The starting design is a nanobody directed at an ANTAR domain-containing protein from Candidatus Scatomorpha, and it sits mainly against the target's helices.

Target sequence: MLVEEIRLVNRAKLILIKMRGMSEGEAHRFIVRSAMDRCVRKRAVAQEIIDYHEKYEEKRGSTRNAEGNSHRP

Starting nanobody: QVQLQESGGGLVQTGGSLRLSCKASGRTRGISSVAWSRQAPGKQREFVASINNLFGDPYYSGSVKGRFTVSRDNAKETVYLQMNDLKPEDSAVYYCAATVLVGDSYRVGTDEYWGRGTQVTVSS

The two are predicted to dock like this:
Amino acid sequence: MLVEEIRLVNRAKLILIKMRGMSEGEAHRFIVRSAMDRCVRKRAVAQEIIDYHEKYEEKRGSTRNAEGNSHRP
Amino acid sequence: QVQLQESGGGLVQTGGSLRLSCKASGRTRGISSVAWSRQAPGKQREFVASINNLFGDPYYSGSVKGRFTVSRDNAKETVYLQMNDLKPEDSAVYYCAATVLVGDSYRVGTDEYWGRGTQVTVSS
């Protein structure tokens, strides 16, 4: 349980650093503030970031297609 | 837990514009994204546009890209769909739907909430 949460949060931080240009501190604060503002756990925000990255940013980063698309939300 | 209310539909001529609103109420802080879909008579519901709450990134179907713009006003808890250069094939009932984060101690997940829809009719 705790190990999985740490893994999710760390992966979400790496995504934010790599894809959005955040420092580690900025990525940490983003996840914490988002969780607090939305009254959800940090692991929920981390999973949201991971899911967003898998659905949109990988394809955006690789293709730059600009077609917009009907990726499942 | 989340209630959505669409407004702004109506009758408009080809080439005209409409702006739809999707106002969210209830436990809106957990909203992860809002999407617009539409359904014309005899057809399946199809994706139109969406906007995520994390970064505000919009996404569009190919058929509306360049003509429609989705945006969000956090202070009003409202997502808009600006529809320009409307065509008869855009006629449909337009629905907004919210994906809402649900976190528990073991698993995270999402719930989905739908509005009742607003009719858009584009005349030739």
């Amino acid at each position: 349980m705790l190990v999985e949460e740490i893994r999710l949060v760390n992966r979400a931080k790496l995504i934010l650093i790599k894809m959005r240009g955040m420092s580690e501190g900025e990525a940490h604060r983003f996840i914490v503030r988002s969780a607090m503002d939305r009254c959800v756990r940090k692991r929920a925000v981390a999973q949201e970031i991971i899911d967003y990255h898998e659905k949109y940013e990988e394809k955006r980063g690789s293709t730059r297609n600009a077609e917009g698309n009907s990726h499942r939300p | 837990q989340v209630q959505l209310q669409e407004s702004g539909g109506g009758l408009v001529q080809t080439g005209g514009s409409l702006r739809l609103s999707c106002k969210a109420s209830g436990r809106t802080r957990g909203i992860s994204s809002v999407a617009w879909s539409r359904q014309a008579p005899g057809k399946q519901r199809e994706f139109v546009a969406s906007i995520n709450n994390l970064f505000g990134d919009p996404y569009y179907s190919g058929s509306v890209k360049g003509r429609f713009t989705v945006s969000r006003d956090n202070a009003k808890e409202t997502v808009y769909l600006q529809m320009n250069d409307l065509k008869p094939e855009d006629s449909a009932v337009y629905y907004c739907a919210a994906t809402v984060l649900v976190g528990d101690s073991y698993r995270v997940g999402t719930d989905e909430y739908w509005g009742r829809g607003t009719q858009v009719t584009v005349s030739s």

Residues are numbered sequentially along each chain, without an antibody numbering scheme. In CDR2, Leu54 and Phe55 cover a largely hydrophobic target patch formed by Leu16, Phe30, Ile49 and Tyr52. CDR1 lies against target Arg38 and Glu48, while CDR3 reaches the stretch from target Val40 to Glu48.

All structures are computed, and every effect on binding reflects a prediction model's assessment of the interface rather than a measurement. Mutations are in the binder, and each trial is compared with the parent sequence, the best design so far.

## Trial 1

S50Y enlarges a CDR2 serine that has no stable target contact. The mutation is predicted to impair binding. The model cannot place the variant reliably, possibly because the ring crowds its surroundings.

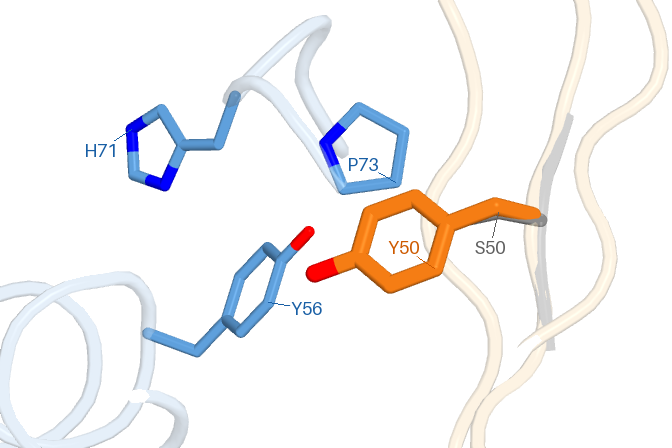
S50Y overlaid on the parent pose near target Tyr56, His71 and Pro73, with the old side chain gray, the new one orange and target residues blue. Dashes in these pictures mark polar contacts in a single prediction; the text goes by what most predictions agree on, which may be fewer bonds.

## Trial 2

S32P and S33L in CDR1 accompany L54N in CDR2. Ser32 hydrogen-bonds to target Glu48, Ser33 has no regular partner, and Leu54 rests on target Phe30, Glu48 and Ile49. The variant is less likely to bind, by the model. No dependable pose emerges, and losing either the hydroxyl or the hydrophobic cover could contribute.

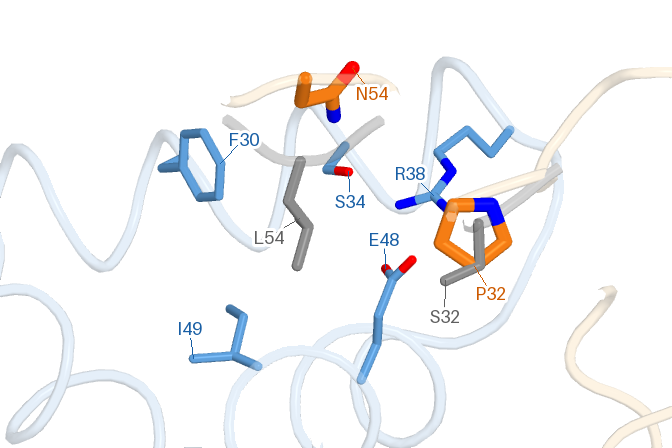
L54N and S32P overlaid on the parent pose, with target Phe30, Glu48 and Ile49.

## Trial 3

L101Q replaces a CDR3 leucine lying against target Val40 and Glu48. The change is predicted to impair binding. The pose becomes uncertain, suggesting that a polar amide substitutes poorly for this nonpolar contact.

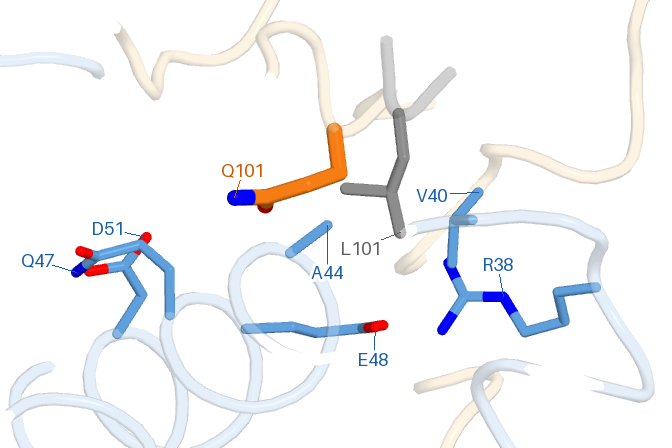
L101Q near target Val40, Ala44 and Glu48.

## Trial 4

G103E adds an acid at a CDR3 glycine with no lasting target contact. It is predicted to improve binding and joins the parent sequence. The nanobody shifts, and Glu103 lies against target Arg41 and hydrogen-bonds to its backbone. A carboxylate probably suits this arginine-rich stretch.

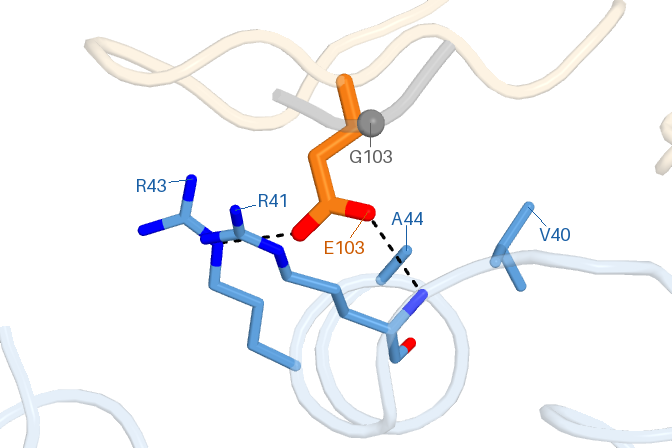
G103E beside target Arg41 and Arg43.

## Trial 5

R29G in CDR1 is paired with T110R in CDR3. Arg29 hydrogen-bonds to the backbone of target Asp37 and, through its own backbone, to target Arg38; Thr110 has no consistent partner. By the model, this variant is more likely to bind, and both mutations are kept.

Gly29 preserves the bond to Arg38, Arg110 forms a salt bridge with target Asp51, and Leu101 gains contact with target Ala44. The new charge pair is a plausible cause, although neither mutation is tested alone.

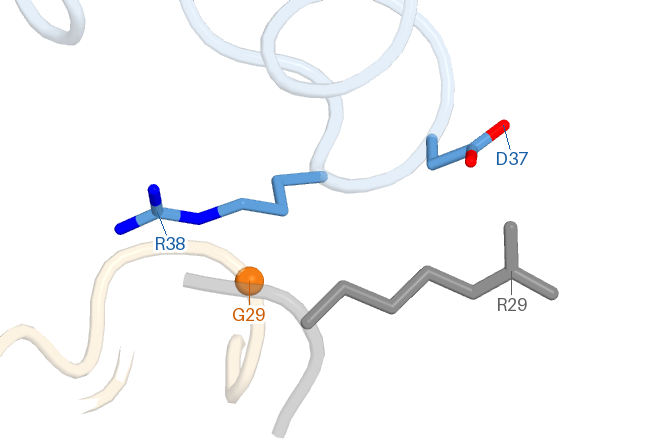
R29G beside target Asp37 and Arg38.

## Trial 6

S50Y is tried on the updated parent sequence, where Ser50 still lacks a stable contact. It is again predicted to impair binding. Tyr50 only grazes target Tyr52, apparently adding bulk with little useful packing.

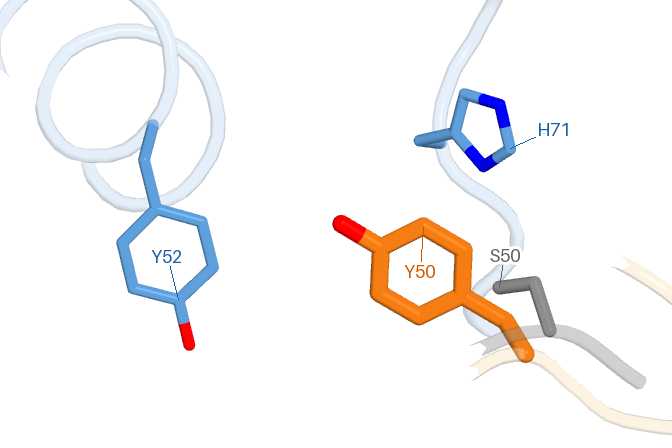
S50Y near target Tyr52 and His71.

## Trial 7

S32L and D57E alter two polar contacts. Ser32 hydrogen-bonds to target Glu48, while Asp57 in CDR2 forms a salt bridge with target Arg20 and both bonds to and lies against target Tyr52. The pair is predicted to impair binding severely.

Leu32 touches Glu48 but cannot donate a side-chain hydrogen bond, and Leu101 loses its contact there. Glu57 retains both polar interactions but no longer packs against Tyr52. Either mutation could be responsible.

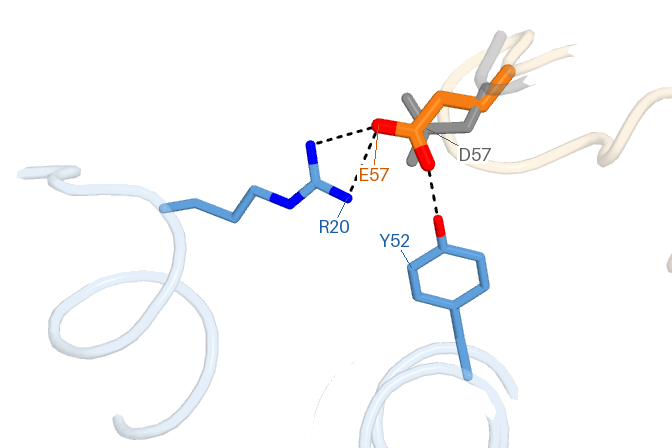
D57E with target Arg20 and Tyr52.

## Trial 8

S32H changes the same partner of target Glu48, and E112L replaces a CDR3 glutamate with no regular target contact. The variant is far less likely to bind, by the model.

His32 keeps the hydrogen bond and Leu112 finds no partner, but Glu103 loses target Ala44 and Val108 loses target Arg43. A bulkier residue 32 or the altered residue 112 may disturb the seating of CDR3.

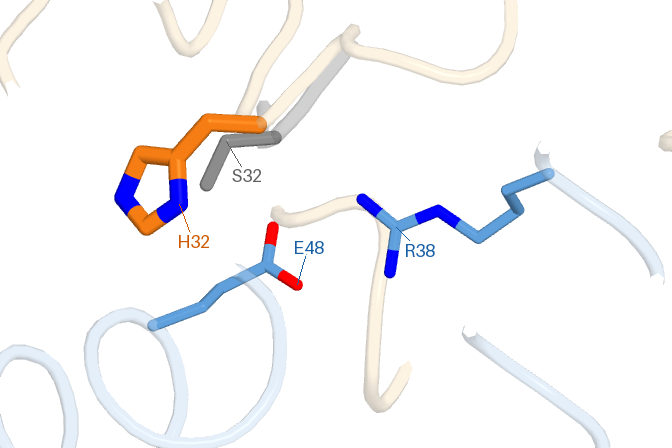
S32H near target Arg38 and Glu48.

## Trial 9

E103L removes the glutamate that now lies against target Arg41 and Ala44 and pairs with target Arg43. It is predicted to impair binding sharply. The model finds no reliable placement, which suggests that this basic site needs the carboxylate more than mere bulk.

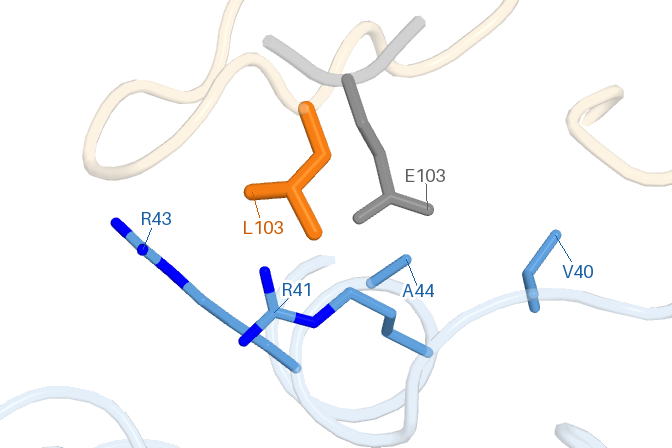
E103L among target Arg41, Arg43 and Ala44.

## Trial 10

I31D and L54V are introduced together. The Ile31 backbone bonds to target Arg38, and Leu54 covers target Phe30, Glu48 and Ile49. By the model, the variant is much less likely to bind. Its pose is unresolved; valine may be too short for the patch, or aspartate may unsettle CDR1.

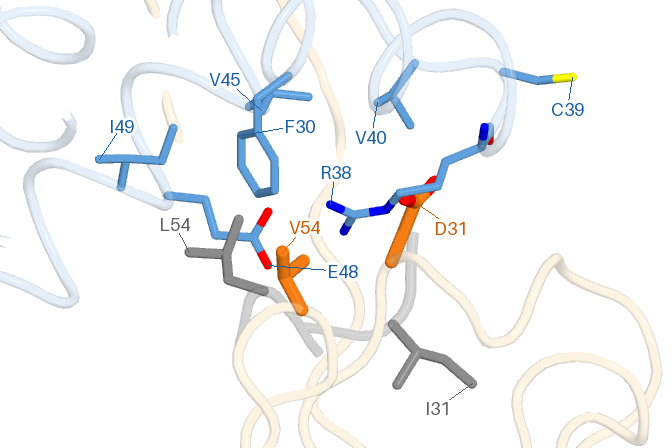
L54V and I31D overlaid on the parent pose, with target Phe30, Arg38, Glu48 and Ile49.

## Trial 11

N53R in CDR2 accompanies Y106D in CDR3. Asn53 only brushes target Arg38 and Glu48, and Tyr106 rests on target Met1. The combination is predicted to improve binding and is carried forward.

Arg53 lies against Arg38 despite their like charges, while Asp106 lightly touches target Arg43. Added packing or another acid near the basic stretch could explain the gain.

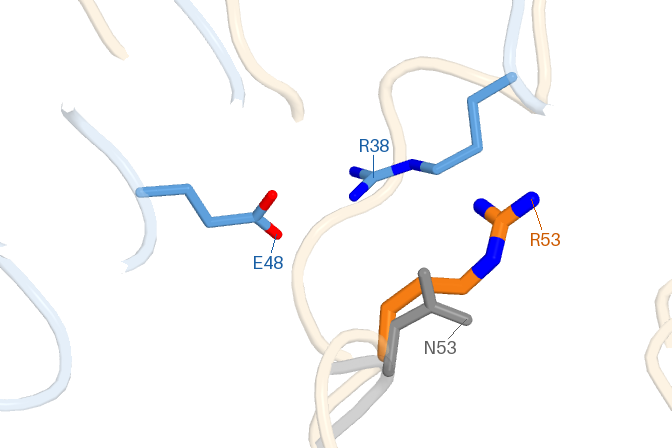
N53R near target Arg38 and Glu48.

## Trial 12

G30S, S50G and L54N are combined. Gly30 in CDR1 skims target Arg38 and Val40, Ser50 has no stable contact, and Leu54 sits on target Phe30, Glu48 and Ile49. The set is predicted to impair binding greatly.

Ser30 and Gly50 add no contacts. Asn54 keeps Phe30 and hydrogen-bonds to Glu48 but loses Ile49. Despite some new packing elsewhere, Asp57 loses its salt bridge to target Arg20, and both it and Asn52 lose hydrogen bonds to target Tyr52. A polar residue 54 may disrupt CDR2, though it is not tested alone.

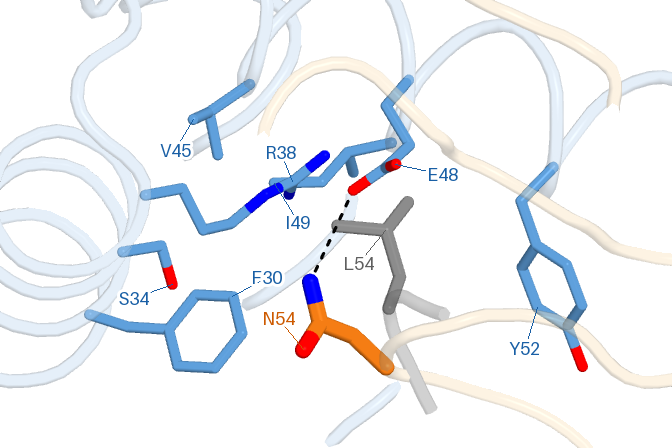
L54N among target Phe30, Glu48, Ile49 and Tyr52.

## Trial 13

Y59Q replaces a CDR2 tyrosine that hydrogen-bonds to target Tyr52. Predicted binding is essentially unchanged, and the parent sequence stands. Gln59 bonds to target Lys59 instead, so one polar contact seems to offset the other.

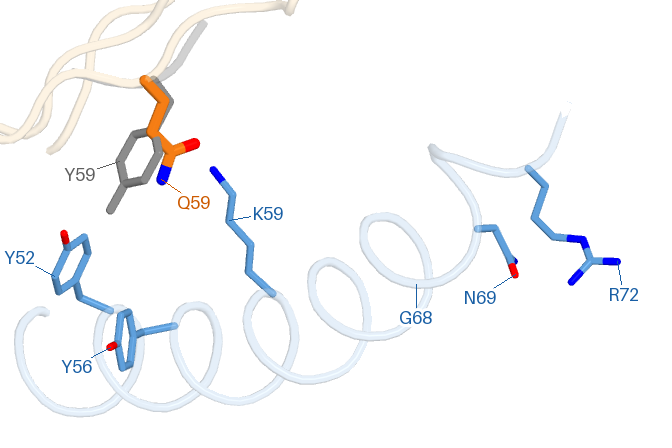
Y59Q near target Tyr52 and Lys59.

## Trial 14

R53E reverses the charge of the arginine lying against target Arg38. The variant is less likely to bind, by the model. Glu53 touches Arg38 without forming a salt bridge, the pose moves, and Asn52 loses its bond to target Tyr52. Repulsion from nearby target Glu48 may outweigh any attraction to Arg38.

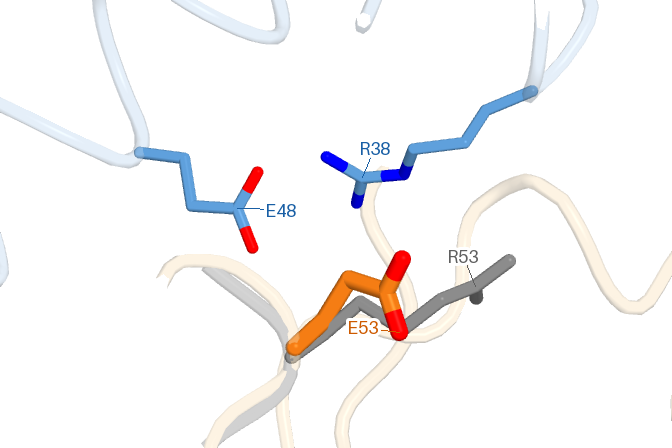
R53E with target Arg38 and Glu48.

## Trial 15

G30F and L101H introduce two rings. Gly30 lightly touches target Arg38 and Val40, while Leu101 rests on target Ala44 and Glu48. Together they are predicted to impair binding.

The binder's Phe30 meets Val40, and His101 keeps Glu48 and bonds to target Asp51. However, the nanobody moves, Glu103 loses its packing on target Arg41, and Val108 leaves target Arg43 and Ala44. The new contacts apparently cost CDR3 its fit.

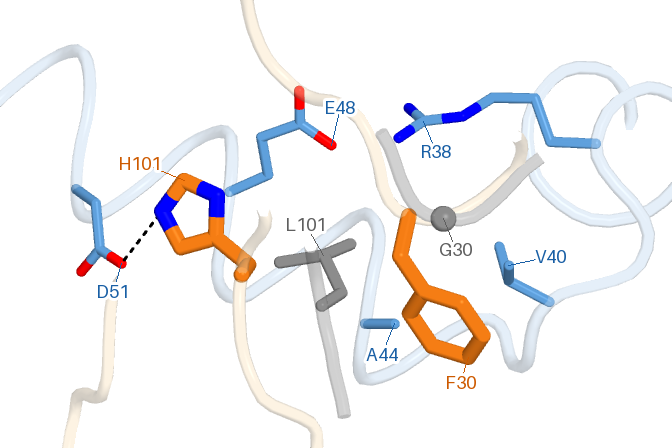
L101H and G30F with target Val40, Ala44, Glu48 and Asp51.

## Trial 16

P58T replaces a CDR2 proline with no persistent target contact. The variant is more likely to bind, by the model, and becomes the parent sequence. Thr58 also has no partner; framework Phe47 gains target Pro73, while Asn52 loses its bond to target Tyr52. These contacts do not clearly explain the gain.

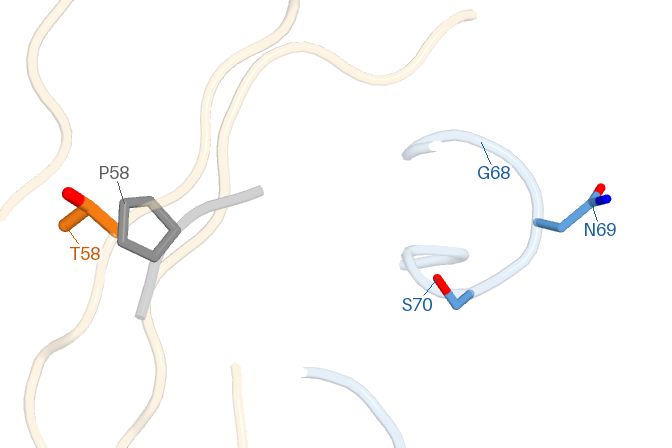
P58T near target Gly68, Asn69 and Ser70.

## Trial 17

G30S alone changes the glycine that skims target Arg38 and Val40. It is predicted to leave binding about the same and is not retained. Ser30 makes equally faint contact, and Phe47 loses target Pro73. This result points toward S50G or L54N as the cause in trial 12.

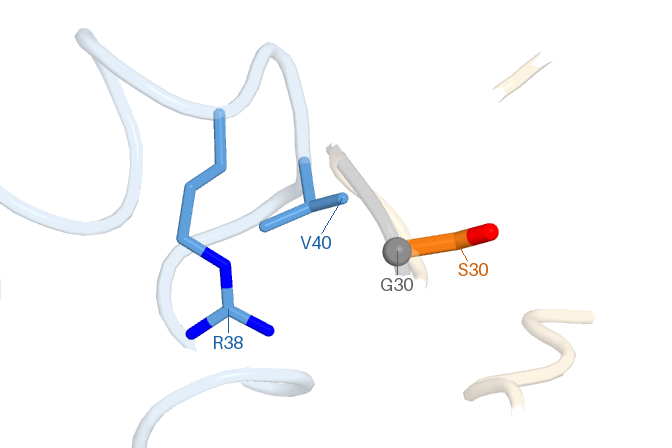
G30S near target Arg38 and Val40.

## Trial 18

G30L, G56D and G109T replace one glycine in each CDR. Gly30 grazes target Arg38 and Val40, and the other two have no stable contacts. The set is predicted to improve binding and is kept.

None gains a firm contact, while Phe47 loses target Pro73 and Ser105 loses a backbone bond to target Arg43. The contacts leave the gain unexplained, though replacing glycines may stiffen the loops.

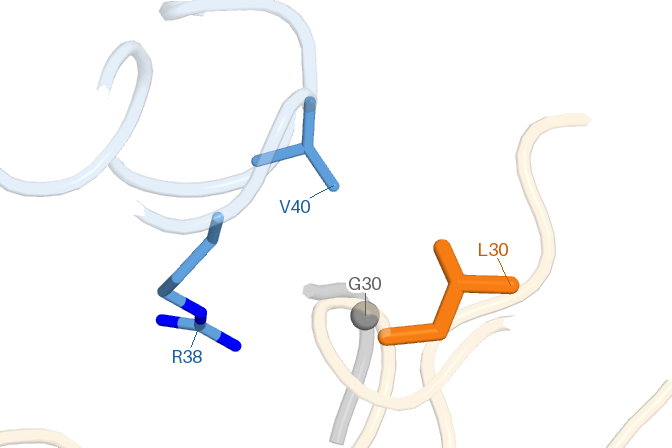
G30L near target Arg38 and Val40.

## The resulting design and the target's preferences

The best design carries R29G, G30L, N53R, G56D, P58T, G103E, Y106D, G109T and T110R. By the model, it is far more likely to bind than the starting nanobody, and its interface is predicted with confidence.

Final nanobody: QVQLQESGGGLVQTGGSLRLSCKASGRTGLISSVAWSRQAPGKQREFVASINRLFDDTYYSGSVKGRFTVSRDNAKETVYLQMNDLKPEDSAVYYCAATVLVEDSDRVTRDEYWGRGTQVTVSS

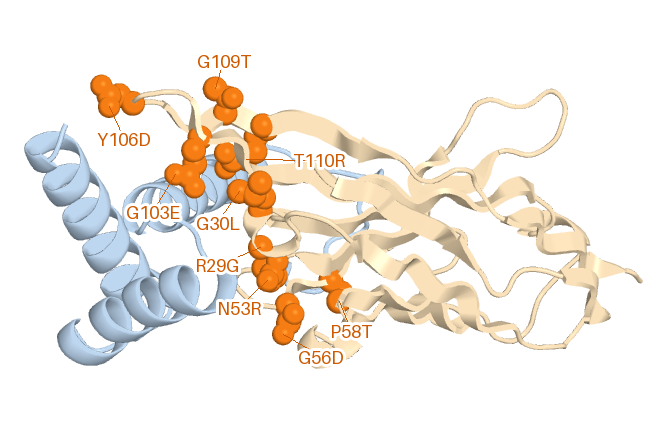
The final complex, with the target pale blue, the binder pale orange and side chains that differ from the start as orange spheres.

The predictions favor hydrophobic Leu54 and Phe55 over target Leu16, Phe30, Ile49 and Tyr52, flanked by Asp57 engaging target Arg20 and Tyr52. Target Glu48 is met by a small hydrogen-bond donor, Ser32, and by nonpolar Leu101. Target Arg38 takes backbone bonds from binder residues 29 and 31 and packing from Arg53.

In CDR3, the predictions favor complementary charges: Glu103 and Asp106 pair with target Arg41 and Arg43, and Arg110 with target Asp51, while Val108 rests on target Ala44 and Gln47. Of these charges, only Glu103 is tested alone. Binder positions 30 and 59 appear more tolerant.

Single mutations argue against tyrosine at binder position 50, glutamate at 53, glutamine at 101 and leucine at 103. Replacing Ser32, Leu54 or Asp57 also looks unfavorable, although that evidence comes only from combined mutations.